Q: A proline begins a short, largely hydrophobic helix on the target, a bacterial anti-anti-sigma factor. What makes a three-helix minibinder suit this site?

Target: MDRVPILRLQDYLLVTIQVELHDQLAVTLQDDLTQTLSRTHASGVLIDISALEIVDSFIGRTLAHIAAMARVMDANTVIVGMRPAVAITLVELGMTLDGINTALNVDKGMALLRDLGSEGLETDDA

Starting binder: MISKEELQEMLDEILDELEERGNEEYAIKLIAKFREALAQYLEDNGKDPSSIEKGIKLFEKIFEAQ

The two are predicted to dock like this:
């Protein structure tokens, strides 16, 4: 059974995208992420795309859908590990990645998620 | 005329300087050159000014916020 593993990393979920994210796998991933976010109340999702060498509009839309779903569930999304060829292709496709954050690697992505969480609507201690 | 392969090589160098060598000052100079090359590449490939602006902003979001 093909599934993209979802790992727990502190208060965040980590998803690593394999070389081929076909339609069924993408749907399953979105469903699994929704269920895991609901169960764990994770505040952030890290999507590691360092294994992707080629992207198309399908992958771009899948990433956007995941980020939109996570935001509805009060979780921020950070894409990490984007290769140069992938970044240039996303520019060529006219993608804007609205509502999606990026960082160079997992460590910087986790730091960004911590910064975003501290800026949230948490109860003011004042 | 800038090729896509040349853009990839420039960006590879930027990432090497940022991640492996920690040479942020040199990386900033490379980023400025890359921005010009990317704009030229998009123009050469028929993108209109609005599309070029969007492409530059996405690049800045991905790499200059580091």
């Amino acid at each position: 059974m093909d599934r993209v593993p979802i790992l727990r990393l502190q208060d965040y979920l980590l998803v690593t995208i394999q070389v081929e994210l076909h339609d069924q796998l993408a749907v399953t991933l979105q469903d699994d992420l929704t269920q895991t976010l609901s169960r764990t109340h994770a505040s952030g999702v890290l999507i590691d795309i360092s294994a992707l060498e080629i992207v198309d509009s399908f992958i771009g839309r899948t990433l956007a859908h995941i980020a939109a779903m996570a935001r509805v569930m009060d979780a921020n999304t950070v894409i990490v590990g984007m290769r140069p060829a992938v970044a240039i292709t996303l520019v060529e496709l006219g993608m804007t990645l609205d509502g999606i954050n990026t960082a160079l690697n997992v460590d910087k992505g986790m730091a960004l998620l911590r910064d975003l969480g501290s800026e949230g609507l948490e109860t003011d201690d004042a | 005329m800038i090729s896509k392969e040349e853009l990839q090589e420039m960006l590879d160098e930027i990432l090497d300087e940022l991640e492996e060598r920690g040479n942020e000052e040199y990386a900033i100079k490379l980023i400025a050159k890359f921005r010009e090359a990317l704009a030229q590449y998009l123009e050469d490939n028929g993108k209109d000014p609005s599309s070029i602006e969007k492409g530059i902003k996405l690049f800045e979001k991905i790499f200059e916020a580091q």

A: Each design is compared with the reference, the best one so far. The structures are predicted, and every outcome is inferred from them without measurement. Below, residues numbered up to 66 are the binder's, and higher ones, like that proline, Pro84, are the target's.

Q: What about K4L+L7M+D12L, in helix 1? Lys4 contacts target Ile88, hydrogen-bonds to Thr89 and forms a salt bridge with Glu92. Leu7 grazes Ile88, and Asp12 grazes Pro84.

A: This design scores below the reference, with no reliable binding arrangement. Leucine cannot make the lysine's polar bonds, a plausible but unisolated cause.

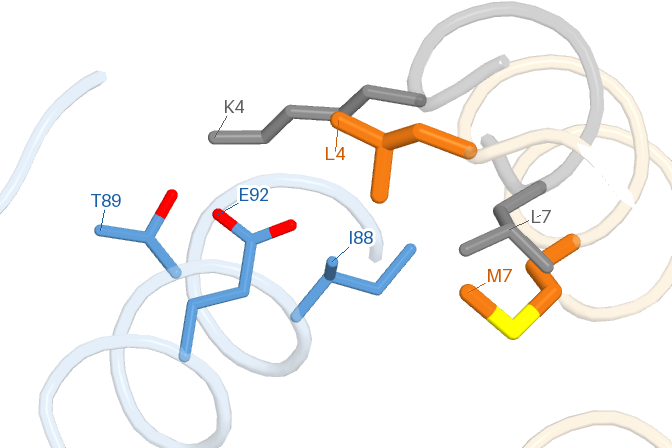
K4L and L7M near target Ile88, Thr89 and Glu92, with old side chains gray, new ones orange and target residues blue. These views use one predicted model apiece and draw its polar contacts as dashes; the text goes by what most predictions agree on, which may be fewer bonds.

Q: And Y41A+K47H+Q66R? Tyr41 and Lys47 hydrogen-bond to target Glu92, while Gln66 lies against Ala103 and Leu104, bonding to the latter's backbone.

A: Predicted affinity decreases, and the binder's placement becomes uncertain. Alanine lacks tyrosine's ring and hydroxyl, though any of the three could contribute.

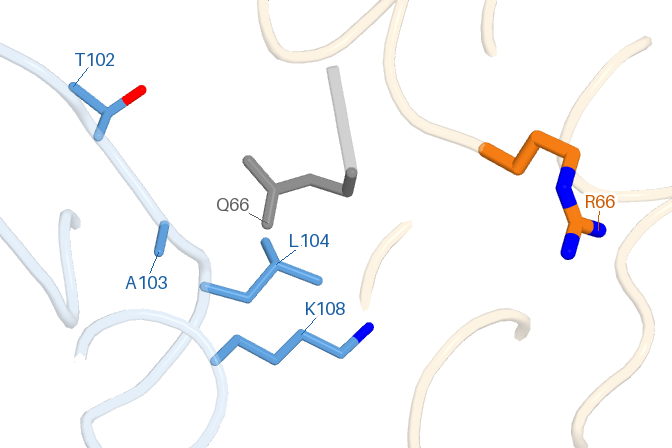
Q66R, overlaid on the earlier pose, near target Ala103, Leu104 and Lys108.

Q: L58E+K61I+Q66L also changes Gln66. In helix 3, Leu58 meets target Leu90, Val91, Met95 and Leu97, and Lys61 hydrogen-bonds to Leu97, Ile100 and Thr102.

A: It is predicted to impair binding severely, leaving no dependable pose. Burying a charge among hydrophobic residues is probably costly, and polar bonds are at risk too.

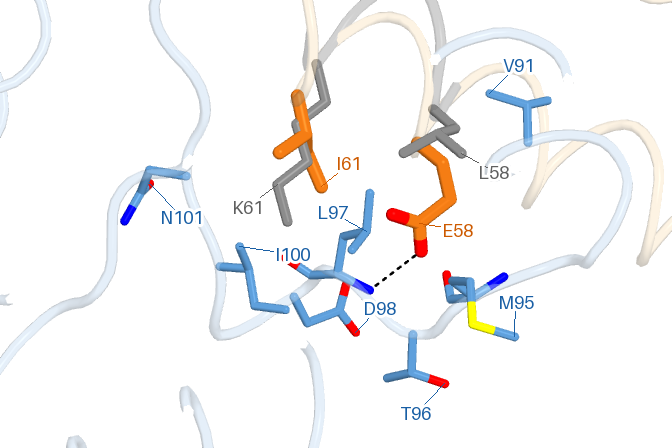
L58E and K61I near target Val91, Met95, Leu97 and Ile100.

Q: In L11N+D12N+F63L, Leu11 rests on target Pro84, Asp12 brushes it, and Phe63 touches Ala87. What happens?

A: The design scores far below the reference and finds no convincing fit. Asparagine may be too polar to cover the proline ring, but the substitutions cannot be separated.

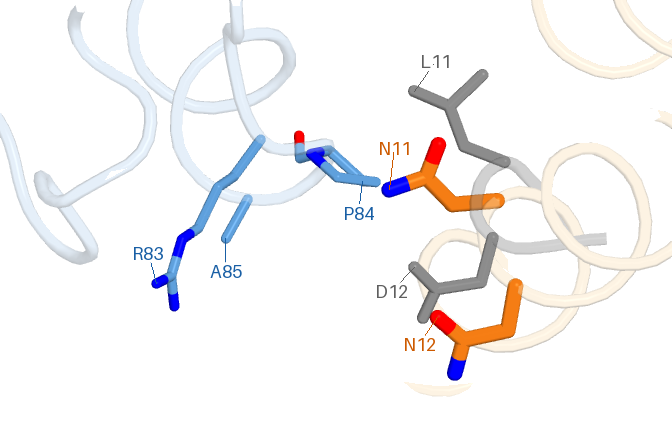
L11N and D12N, overlaid on the earlier pose, near target Arg83, Pro84 and Ala85.

Q: What does L58F do, where leucine sits against target Leu90, Val91, Met95 and Leu97?

A: It is predicted to improve binding and becomes the reference. Phe58 contacts Met82, Ala87, Val91 and Thr96, so the larger ring may fill this hydrophobic patch better. Phe59 gains Ala87 and Ile88, and Lys47 settles against Glu92, while Leu15 leaves Pro84 and Lys61 loses its bonds to Leu97 and Thr102.

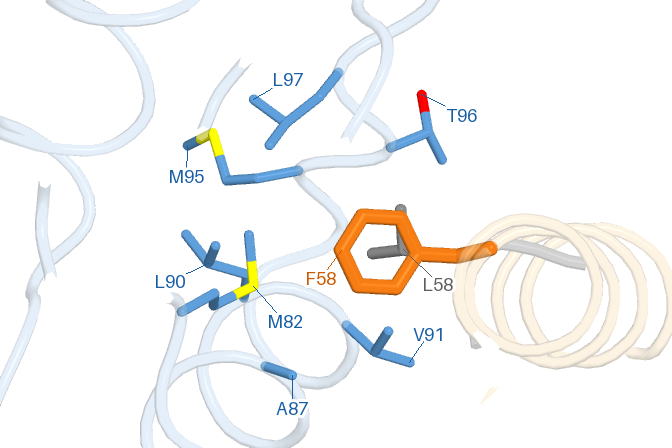
L58F near target Met82, Ala87, Val91 and Thr96.

Q: How about K4R+Q8I+K54R? Lys4 engages target Ile88, Thr89 and Glu92, Gln8 touches Ala85 and Ile88, and Lys54 only skims Thr96.

A: Predicted affinity increases, and all three carry forward. Arg4 retains those partners and adds a hydrogen bond to the Ala85 backbone, Ile8 contacts Ala85, and Arg54 still skims Thr96. Arginine's extra donors and isoleucine's nonpolar surface could both help, so credit stays with the group.

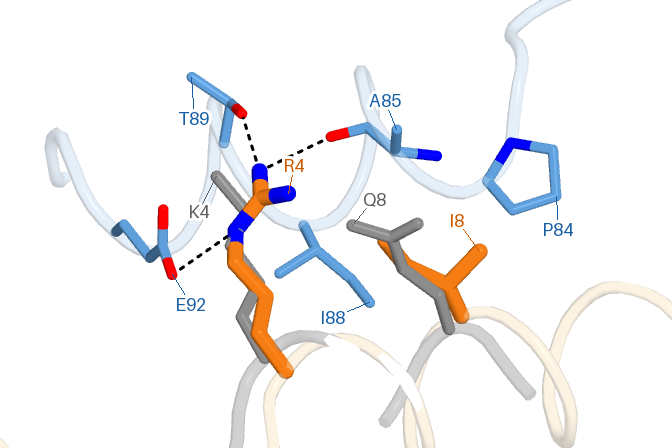
K4R and Q8I near target Ala85, Ile88, Thr89 and Glu92.

Q: R4F+L42W+F58L changes that arginine, along with Leu42 on target Val91 and Phe58 on Met82, Ala87, Val91 and Thr96. How does it fare?

A: Predicted affinity decreases sharply, with no trustworthy pose. The design removes Arg4's polar groups, reverses the favorable L58F and may crowd Val91 with tryptophan. Their shares are unknown.

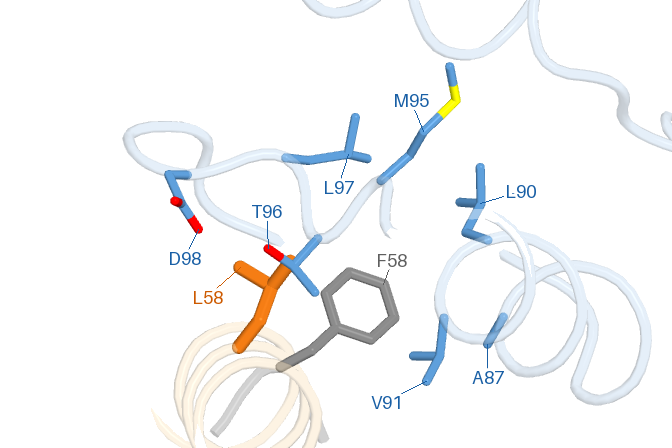
F58L, overlaid on the earlier pose, near target Ala87, Leu90, Val91 and Met95.

Q: And L15F, in helix 1, where Leu15 now touches target Leu104?

A: It scores above the reference and replaces it. Phe15 reaches both Leu104 and Pro84, suggesting that the ring spans a gap leucine cannot.

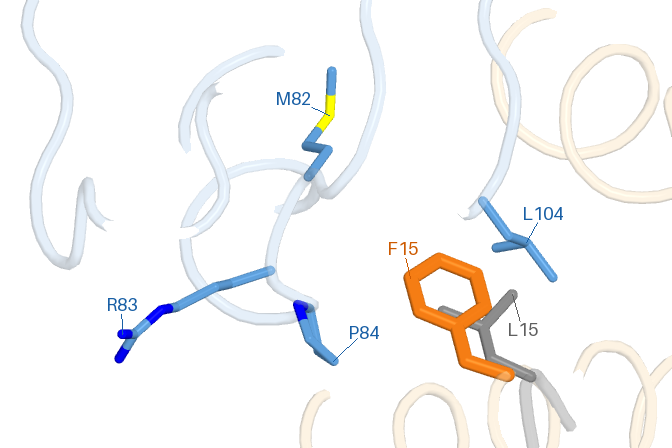
L15F near target Pro84 and Leu104.

Q: What of K47H alone? This loop lysine leans on target Glu92 and hydrogen-bonds to its backbone.

A: Predicted affinity is about unchanged, so Lys47 stays. Histidine keeps the contact without the bond, which seems dispensable. That hints that Y41A or Q66R matters more in the earlier combination, although the reference differs.

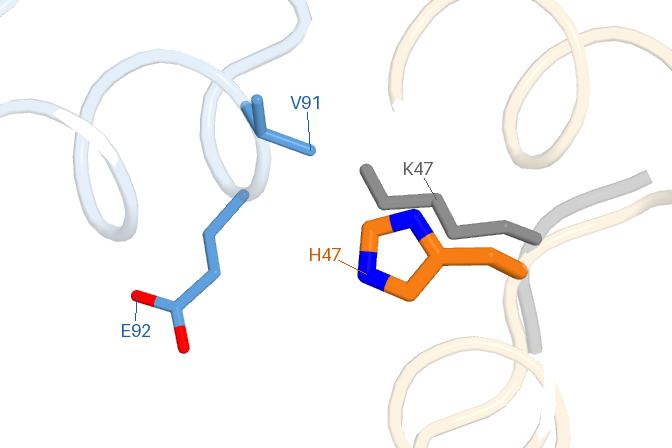
K47H near target Val91 and Glu92.

Q: R21E reverses the charge of a loop residue with no consistent target contact. Does that matter?

A: The design scores level with the reference, which stands. Glu21 also stays clear of the target, presumably leaving its charge little to act on.

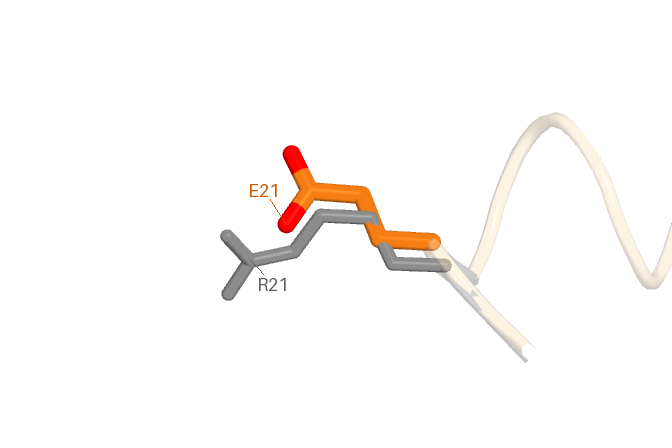
R21E, with no target residue near enough to draw.

Q: What about L7E? Leu7 now sits against target Ile88.

A: This single substitution is predicted to impair binding greatly, and no reliable pose remains. A carboxylate probably makes a poor cover for hydrophobic Ile88.

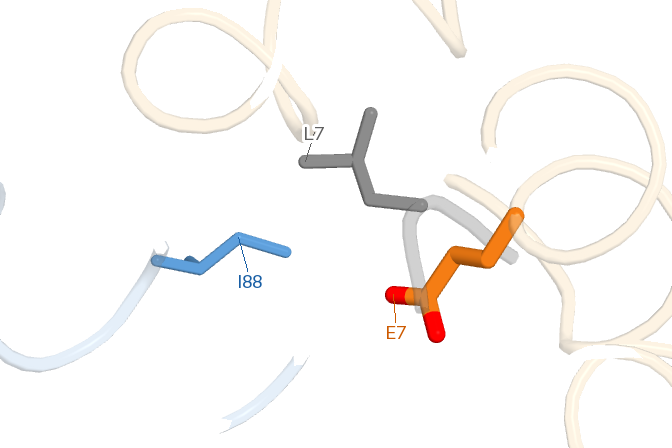
L7E near target Ile88.

Q: In E19T+L38I+I62R, Glu19 hydrogen-bonds to target Asn105, Leu38 has no lasting target contact, and Ile62 touches Thr102. What follows?

A: It scores far below the reference, without a credible placement. Threonine may fall short of Asn105, isoleucine may disturb helix 2, and arginine may fit poorly by Thr102. None is tested alone.

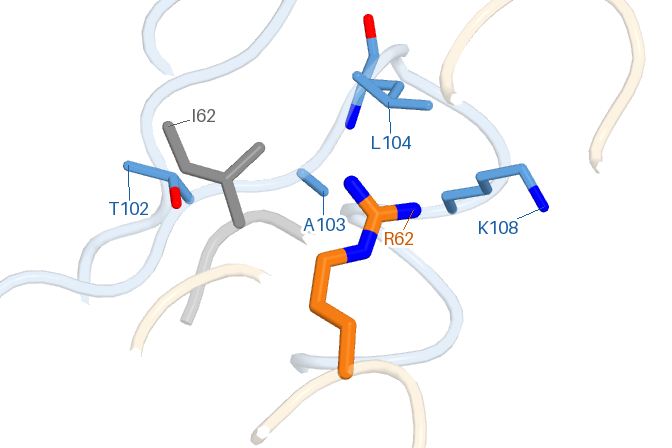
I62R, overlaid on the earlier pose, near target Thr102, Ala103 and Leu104.

Q: And Q66I, at the binder's C-terminus, where glutamine rests on target Leu104?

A: Predicted affinity decreases. Ile66 still touches Leu104, and Glu19 gains contact with it, while Asp12 loses Pro84. These shifts do not clearly explain the decline.

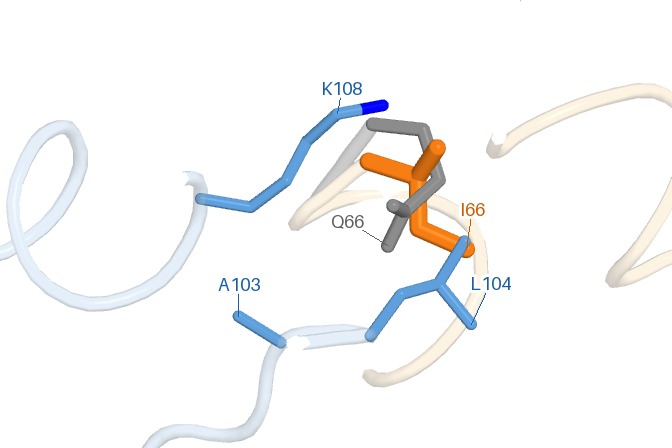
Q66I near target Ala103, Leu104 and Lys108.

Q: G55S adds a side chain in helix 3, where glycine scarcely reaches target Val91 and Thr96. What is the effect?

A: It scores about even with the reference, so Gly55 remains. Ser55 meets Val91 while Leu42 loses it, perhaps an equal trade.

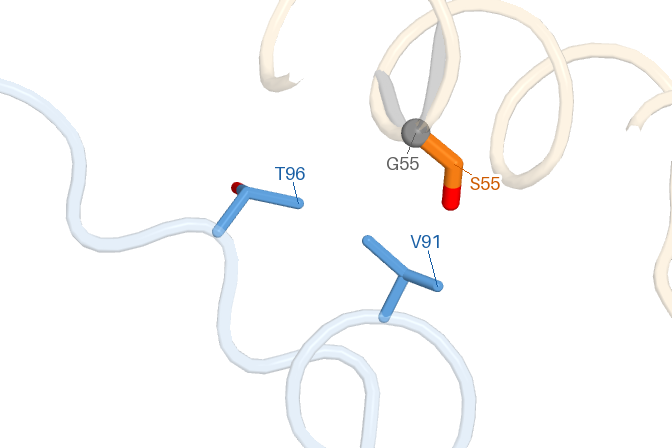
G55S near target Val91 and Thr96.

Q: How does L11F fare? Leu11 lies across target Pro84 and Ile88.

A: There is a large decrease in predicted affinity. Phe11 keeps Pro84 but misses Ile88, and Phe15 loses Pro84 as well. The ring seems too bulky here and may displace its neighbor.

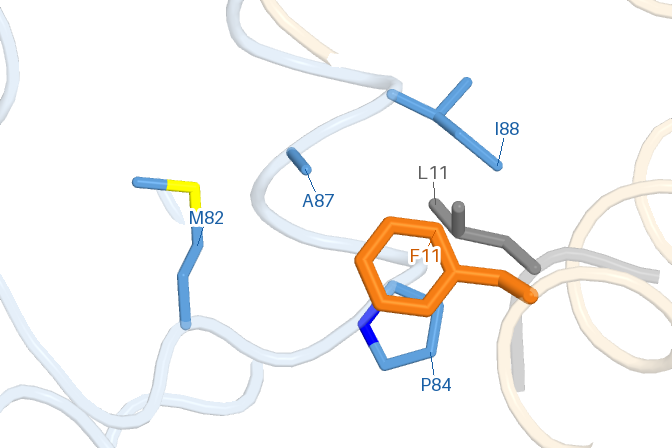
L11F near target Pro84, Ala87 and Ile88.

Q: And D12A, where Asp12 contacts target Pro84?

A: It is predicted to leave binding much the same, and the reference stands. Ala12 still touches Pro84, so the carboxylate appears unnecessary. Arg4 loses its bond to the Ala85 backbone at no evident cost.

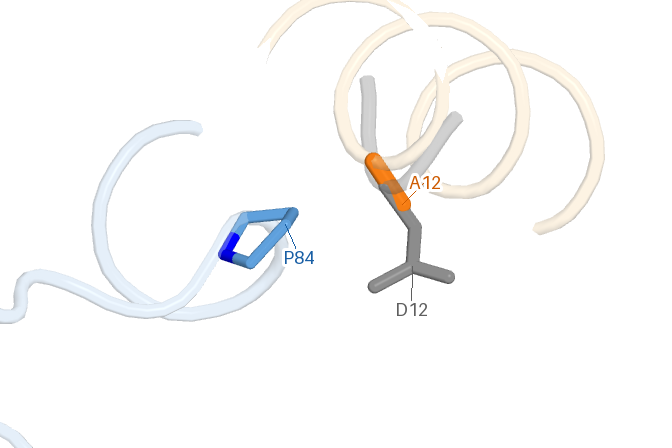
D12A near target Pro84.

Q: Which design is best overall?

A: The one carrying K4R+Q8I+L15F+K54R+L58F. It scores far above the start and has a confidently predicted interface, in which Arg54 also hydrogen-bonds to target Thr96.

Final binder: MISREELIEMLDEIFDELEERGNEEYAIKLIAKFREALAQYLEDNGKDPSSIERGIKFFEKIFEAQ

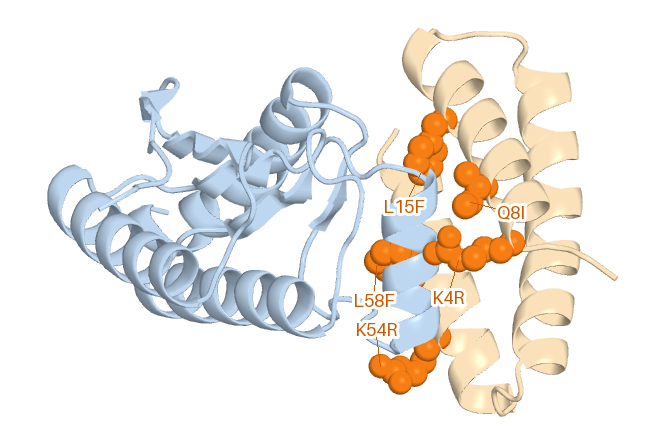
The final complex, with the target pale blue, the binder pale orange and side chains that differ from the start as orange spheres.

Q: What does this target want from a binder?

A: The predictions favor closely fitted hydrophobic cover for the target helix that starts at Pro84. The clearest gains come from Phe58, against Met82, Ala87 and Val91, and Phe15, bridging Pro84 and Leu104. Leucine suits positions 7 and 11 beside Ile88, and Phe34, Leu42 and Phe59 extend the cover.

At the polar edge, the favored design places Arg4 by target Thr89 and Glu92, with Tyr41 also bonding to Glu92, though neither position is tested alone. Positions 12, 21, 47 and 55 tolerate the single substitutions tried. The predictions argue against glutamate at 7, phenylalanine at 11 and isoleucine at 66 and, less directly, against burying a charge at 58 or removing the positive charge at 4.